# Mutations in an antibody Fv against a heavy metal transporter

The target was a heavy metal transporter from the Parcubacteria group.

Target sequence: METMNITISGMHCASCSRLITMDLEDIGVVVKINEQHNTGEIVFDPGKITREKIFDQIRKTGYEARELVS

Starting Fv, numbered sequentially along each chain: VH: QVQLLESGGKLVKPGGSLRLSCAASGFTFSESSMIWIRQAPGKGLEWISYINDDGSYKIYADSLMGRFTISRDNAKNSLYLQMNSLRTEDTAVYYCARNVLERKPGSNEKIIDFHWGQGTLVTVSS VL: DIVMTQSPLSLPVTPGEPASISCRSSQSLLHGDRYTFLEWYLQKPGQSPQLLIYLASNRDSGVPDRFSGSGSGTDFTLKISRVEAEDAGVYYCMQSYQFPLTFGGGTKVEIK

Folding the sequences together gives this model.
């Protein structure tokens, strides 16, 4: 299991965080979203799913995400 | 069974303050985002404010000019609206509401579970 | 802000006849090619609003099938195939696409 921190753009609605959460759950990915800062913490198995596929799912949900590099 | 009960509405003078409460039952309050909506007598509906499940994210209608504060106490299953510098234009029935996007049981289909309280009347008059 | 425009403002209807209410948004409510964030509510006299249709076309639990919602993008319609006396009240559309959440001005349905 790996943890990835992301920023999310396009979150402007009452259902945004739940929609992203539910769509990521559909591909076996867990996210905790911070709506105040438009960030998320993603927990996933890199042996089962790639970062690229996670970002594609968020884009299909109608949002854009980038990995935070500290 | 979802129940939302607003209280605290009364007659107040312009410039005054008032705190509304909304008691919640029949659902996991701490996992639900909440909103306040108002309706002036004989008028349509106006969204006022939103608060997410843990209270870390709050949004207000610009028309409030920073005069209202939404808050919640998840231990008490309660939602609040602190109203300051009240004006006659704030006269309305105030509703709390639950707005939850959920997965329909046994399905990938998404539904909105939206419930309104009964409302509490705030009258701002000298 | 997304402006929601309803028509007509008032709709007198004979019982048993169809009714149609229009709602337009100032921008598309379609999100991600999948979700249209448009809801319809009915406020019966003396009551709080109740949800009829969510995500443009889905009836809420317990809503009779004479109610149907349609439309996408910016133009939406609520239809009542055969109006009953209990359908009287004010109908509102609301967009939940973005903050601030905004409502149409309402359509008062009166049973003749």
């Amino acid at each position: 299991m790996e943890t990835m921190n992301i920023t999310i753009s396009g979150m402007h609605c009452a259902s945004c965080s739940r929609l992203i959460t539910m769509d990521l759950e559909d591909i076996g990915v867990v996210v905790k979203i911070n709506e105040q800062h438009n960030t998320g913490e993603i927990v996933f198995d890199p042996g089962k799913i790639t970062r690229e596929k996670i970002f594609d799912q968020i884009r299909k949900t109608g949002y854009e995400a980038r990995e935070l590099v500290s | 069974q979802v129940q939302l009960l607003e209280s605290g509405g009364k007659l107040v003078k312009p410039g005054g303050s008032l705190r509304l409460s909304c008691a919640a039952s029949g659902f996991t309050f701490s996992e639900s985002s909440m909103i306040w909506i108002r309706q002036a007598p004989g008028k349509g509906l106006e969204w006022i404010s939103y608060i997410n499940d843990d209270g870390s994210y709050k949004i207000y209608a610009d028309s409030l000019m920073g005069r209202f504060t939404i808050s919640r106490d998840n231990a008490k299953n309660s939602l609040y609206l602190q109203m300051n510098s009240l004006r006659t234009e704030d006269t309305a029935v105030y509703y709390c509401a639950r707005n939850v996007l959920e997965r329909k049981p046994g399905s990938n289909e998404k539904i909105i579970d939206f419930h309104w309280g009964q409302g509490t009347l705030v009258t701002v008059s000298s | 802000d997304i402006v929601m425009t309803q028509s007509p403002l008032s709709l007198p209807v004979t019982p048993g006849e169809p009714a149609s209410i229009s709602c337009r948004s100032s921008q598309s409510l379609l999100h991600g090619d999948r979700y249209t964030f448009l809801e319809w509510y009915l406020q019966k006299p003396g009551q709080s609003p109740q949800l009829l249709i969510y995500l443009a076309s889905n009836r809420d639990s317990g809503v009779p099938d004479r109610f149907s919602g349609s439309g996408s993008g910016t133009d939406f319609t609520l239809k009542i195939s055969r109006v009953e006396a209990e359908d009287a009240g004010v109908y509102y559309c609301m967009q939940s696409y973005q903050f601030p959440l905004t409502f149409g001005g309402g359509t008062k349905v009166e049973i003749k």

All structures and changes in binding described here were computed, not measured.

Design 1. Heavy Y57W, heavy L101P and light Y35H were made together. On the target, heavy Tyr57 had lain against Glu35 and Gln36, and light Tyr35 against Leu19. Heavy Leu101 had touched target Ser15, Leu19 and Met22, with a backbone hydrogen bond to Arg18. With these mutations, the Fv likely ranked below the starting baseline as a binder, and they were dropped. The new residues kept most contacts, but the proline lost target Met22. Salt bridges formed elsewhere, while light His31 and Phe99 lost hydrogen bonds to the target. Those losses may have mattered, but no single mutation could be blamed.

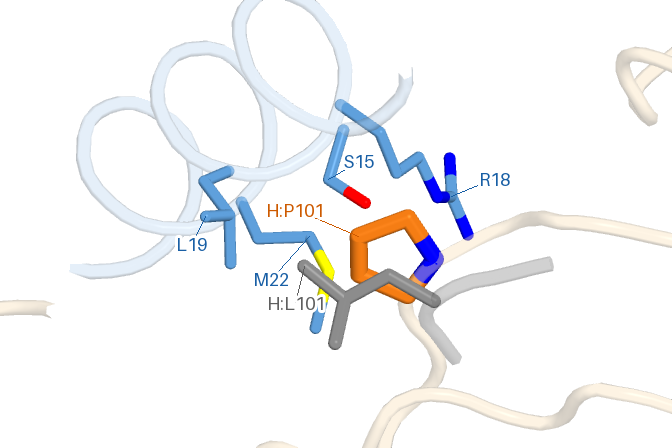
Heavy L101P, with the old side chain in gray, the new one in orange, and target Ser15, Arg18, Leu19 and Met22 in blue. Each close-up shows one of several predicted models, with close polar atoms joined by dashes; a bond that most other predictions lack is treated as absent in the text.

Design 2. Heavy L101I changed only the CDR-H3 leucine that rested on the target helix at Ser15, Leu19 and Met22. In short, binding was likely better. Isoleucine kept those contacts and lay against target Arg18, giving up the backbone hydrogen bond, while heavy Glu102 gained a salt bridge to that arginine. A hydrophobic side chain branched nearer the backbone may have fitted the helix more snugly. This became the baseline.

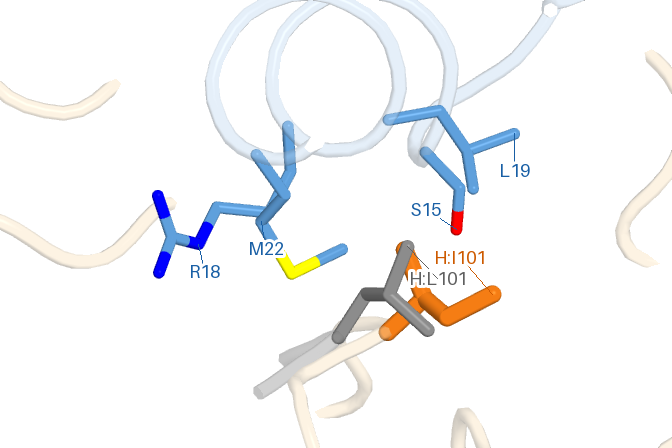
Heavy L101I with target Ser15, Arg18, Leu19 and Met22.

Design 3. Light G32N added a side chain to a CDR-L1 glycine that had only grazed target Gly62. What followed was a predicted enhancement of binding. The asparagine hydrogen-bonded to the backbone of target Lys60 and settled against Thr61 and Gly62, although light Gln98 lost contact with target His12. An amide pairs well with exposed backbone, which probably explained the gain. The mutation joined the baseline.

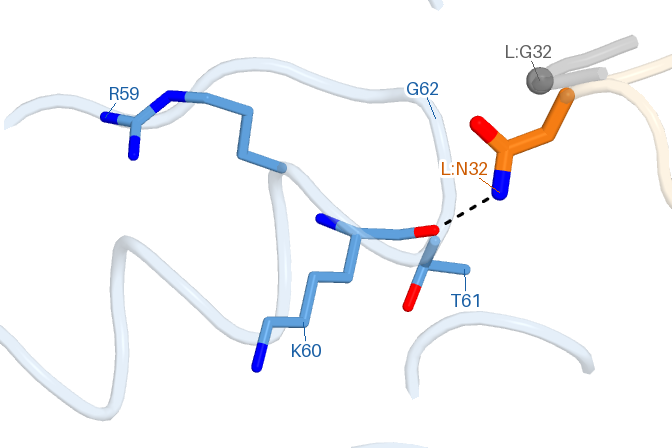
Light G32N with target Arg59, Lys60, Thr61 and Gly62.

Design 4. Heavy S56G removed a CDR-H2 side chain in marginal contact with target Gln36. The variant's engagement with the target likely remained steady. Glycine made the same faint contact, suggesting that the serine hydroxyl contributed little. The baseline was unchanged.

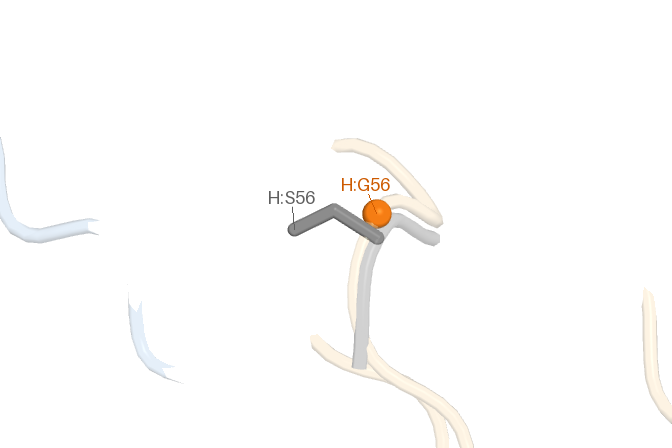
Heavy S56G, with no target residue near enough to draw.

Design 5. Heavy K110F replaced a CDR-H3 lysine that lay along target Met22 and formed a salt bridge with Asp23. The predicted outcome was a large loss of affinity. The variant could not be placed reliably on the target, so its contacts were unknown. Phenylalanine cannot form the salt bridge, and a bulky nonpolar ring probably suited this acidic patch poorly. Lysine was kept.

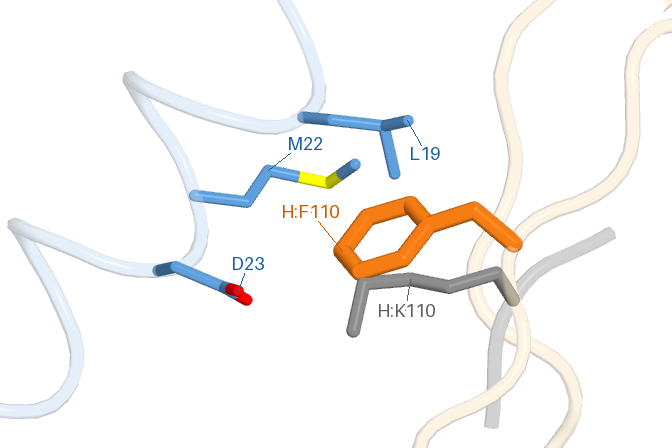
Heavy K110F laid onto the baseline's pose, with target Leu19, Met22 and Asp23.

Design 6. Heavy K58M, light D33N and light Y97L were combined. Heavy Lys58 and light Asp33 had made no lasting target contact, and light Tyr97 had brushed target His12 and Cys13. With this set, the Fv likely fell below the baseline as a binder. Light Leu97 made a backbone-to-backbone hydrogen bond with target Ala14, while the other new residues still had no stable partner. Light His31 gained target Cys13 but lost Gly62 and its hydrogen bond to Thr61, and light Asn32 lost its bond to target Lys60. A loosened CDR-L1 was a plausible cause, though it could not be traced to one mutation. The set was dropped.

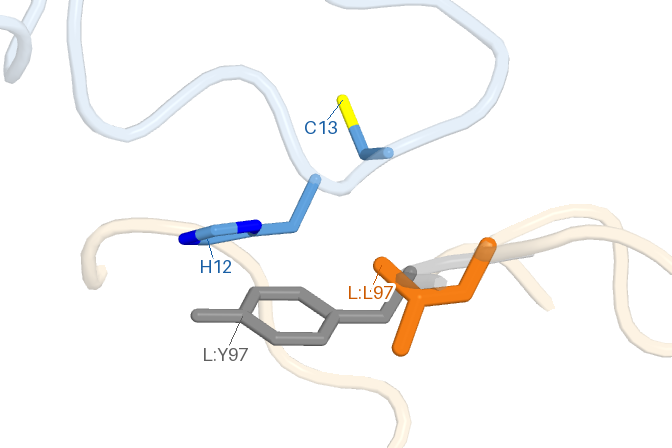
Light Y97L with target His12 and Cys13.

Design 7. Light F99S put a small polar residue in place of the CDR-L3 ring that covered target Ala14. The short version was that binding likely became far worse. No dependable bound structure emerged. Serine presumably could not supply the nonpolar surface that the ring had offered, and phenylalanine stayed.

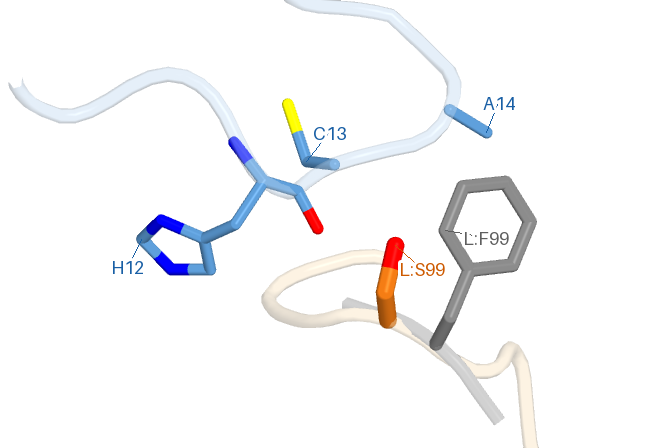
Light F99S laid onto the baseline's pose, with target His12, Cys13 and Ala14.

Design 8. Light D60A removed a charge from a CDR-L2 position with no consistent target contact. No net effect on predicted binding followed. Alanine also stayed clear of the target, so the charge probably mattered little to the interface. The baseline stood.

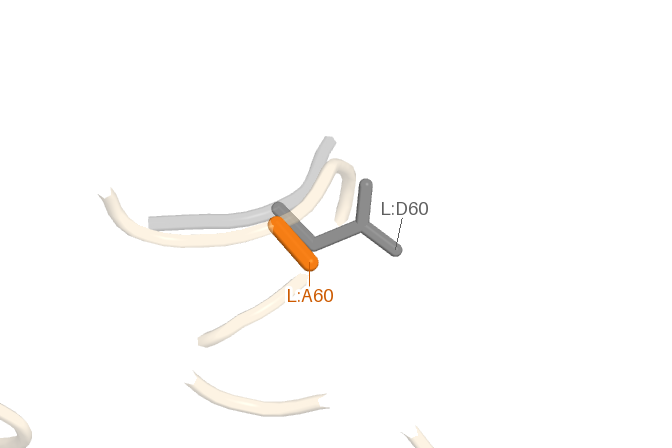
Light D60A, with no target residue near enough to draw.

Design 9. Heavy V100T altered a CDR-H3 valine that had no regular partner on the target. The variant's engagement likely held steady. Threonine, similar in shape but polar, just reached target Arg18, apparently too lightly to matter. It was not carried forward.

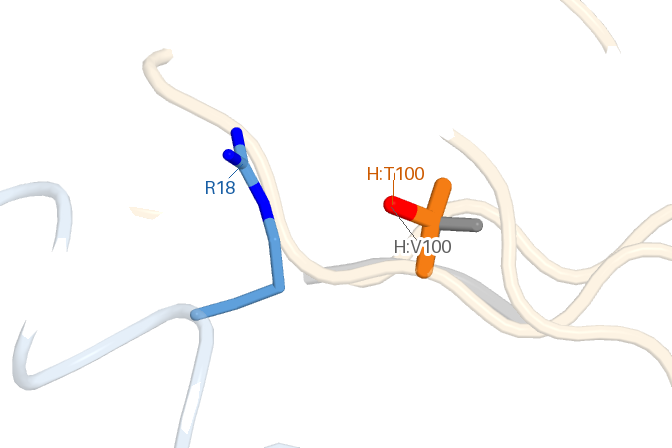
Heavy V100T with target Arg18.

Design 10. Light Y35Q replaced the CDR-L1 tyrosine that leaned on target Leu19. The prediction was a loss of affinity. Glutamine only skimmed target Leu19 and Thr61. Light His31 and Asn32 gained hydrogen bonds to the backbone of target Gly62, but the histidine lost its bond to Thr61, and heavy Glu102 and Arg103 lost salt bridges to target Arg18 and Glu25, respectively. A flexible polar side chain probably seated the Fv less well against the leucine. Tyrosine was retained.

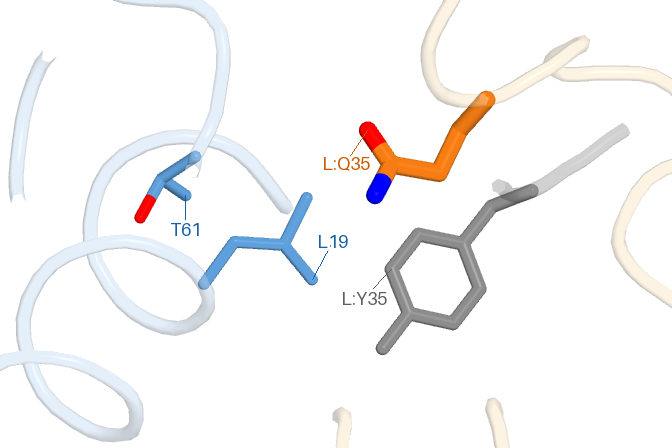
Light Y35Q with target Leu19 and Thr61.

Design 11. Light F99W enlarged the ring over target Ala14. With this mutation, the Fv likely ranked alongside the baseline as a binder. Tryptophan kept that contact, and light Phe37 picked up target Cys13. The site seemed to accept either aromatic ring without rewarding extra bulk, and the baseline did not change.

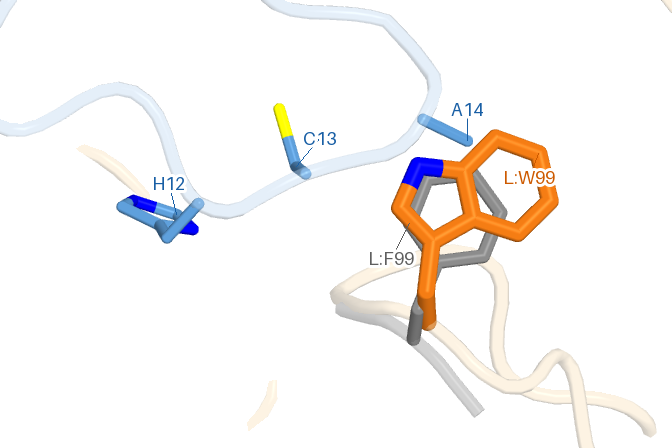
Light F99W with target His12, Cys13 and Ala14.

Design 12. Light F99E exchanged the same ring on target Ala14 for an acidic side chain. In brief, binding was likely worse. The Fv adopted a different pose, in which glutamate touched target Cys13 and hydrogen-bonded to the backbone of Ala14 and Ser15 and to the Ser15 side chain. These polar contacts apparently did not make up for the ring, and the mutation was dropped.

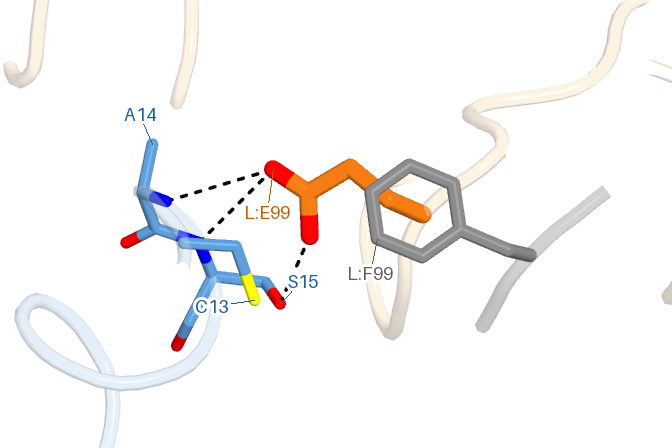
Light F99E with target Cys13, Ala14 and Ser15, the baseline laid onto the variant's pose.

Design 13. Heavy S56R placed a long, positively charged side chain where serine had just reached target Gln36. What followed was no net change in modelled binding. Arginine's contact was equally slight, suggesting, as glycine had, a tolerant position at the rim. Serine remained.

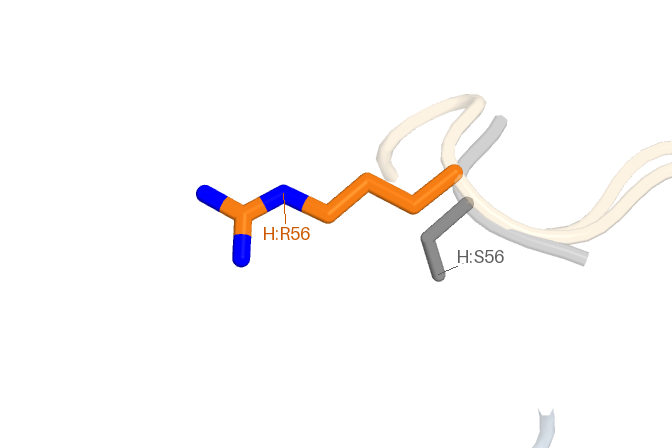
Heavy S56R, with no target residue near enough to draw.

Design 14. Heavy D113Y, light D60A and light Y97L were made together. Neither aspartate had held a target contact, and light Tyr97 had grazed target His12 and Cys13. The variant's engagement with the target likely intensified. The new residues touched the target no more than the old ones had. Elsewhere, heavy Asn99 gained a hydrogen bond to target Ser15, and heavy Lys110 gained contact with target Leu19 and a salt bridge to Asp26. Heavy Ile101 and light Tyr35 left target Leu19, and heavy Glu102 lost its bridge to target Arg18. The benefit may have come indirectly, through shifted loops. Light D60A had been neutral alone, and the other mutations were never isolated, so none could take the credit. All three entered the baseline.

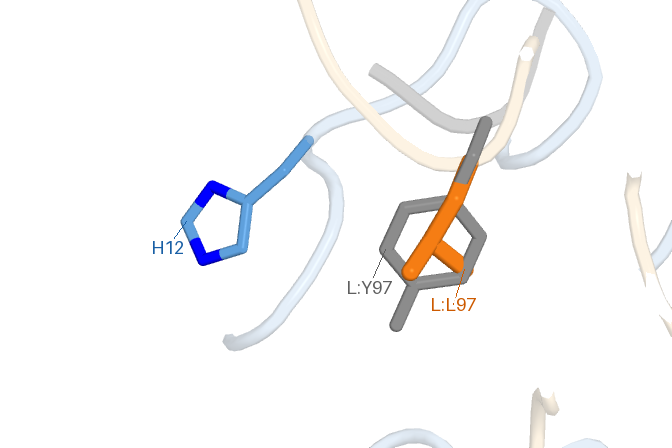
Light Y97L with target His12.

Design 15. Heavy S56G was tried on the new baseline, where serine still only brushed target Gln36. The predicted outcome was no change in affinity. Glycine kept the glancing contact, again implying a dispensable side chain, and was not adopted.

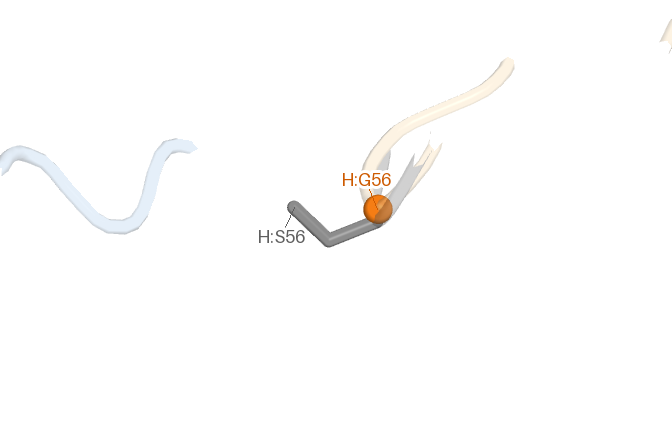
Heavy S56G, with no target residue close enough to show.

The best design was design 14, carrying heavy L101I and D113Y and light G32N, D60A and Y97L. It was predicted to bind far better than the starting Fv, and its interface was modelled with confidence.

Final Fv: VH: QVQLLESGGKLVKPGGSLRLSCAASGFTFSESSMIWIRQAPGKGLEWISYINDDGSYKIYADSLMGRFTISRDNAKNSLYLQMNSLRTEDTAVYYCARNVIERKPGSNEKIIYFHWGQGTLVTVSS VL: DIVMTQSPLSLPVTPGEPASISCRSSQSLLHNDRYTFLEWYLQKPGQSPQLLIYLASNRASGVPDRFSGSGSGTDFTLKISRVEAEDAGVYYCMQSLQFPLTFGGGTKVEIK

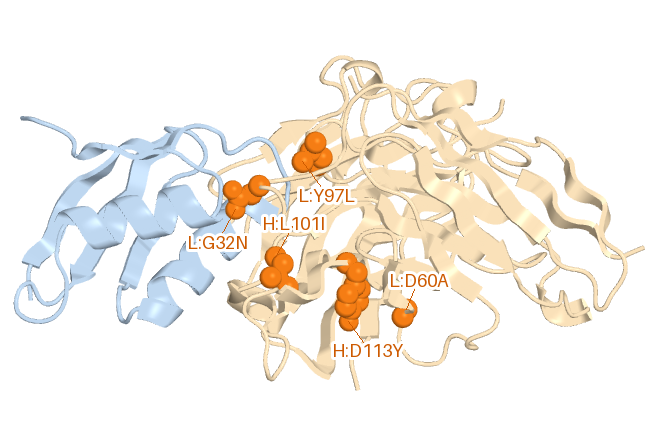
The final complex, with the target in pale blue, the Fv in pale orange and side chains that differ from the start as orange spheres.

Along the target helix from Ser15 to Asp26, the predictions favored hydrophobic contact beside positive charge. Isoleucine was preferred to leucine at heavy 101, against target Ser15, Arg18 and Met22, while heavy Arg103 and Lys110 paired with the target's acidic Asp23, Glu25 and Asp26. On the light chain, they favored an aromatic ring at 99 over target Ala14, asparagine at 32 to reach the backbone of target Lys60, and tyrosine over glutamine at 35. Light His31 and Arg34 and heavy Tyr50, Asn52, Asp54 and Asn99 also made polar contacts in the final model, but were never varied.

The predictions argued against trading heavy Lys110 for a nonpolar ring, or light Phe99 for a small polar or acidic residue. Designs that lost the hydrogen bond from light His31 to target Thr61 also ranked lower, although other contacts changed with it. Single mutations at the margins, at heavy 56, heavy 100 and light 60, left predicted binding about the same.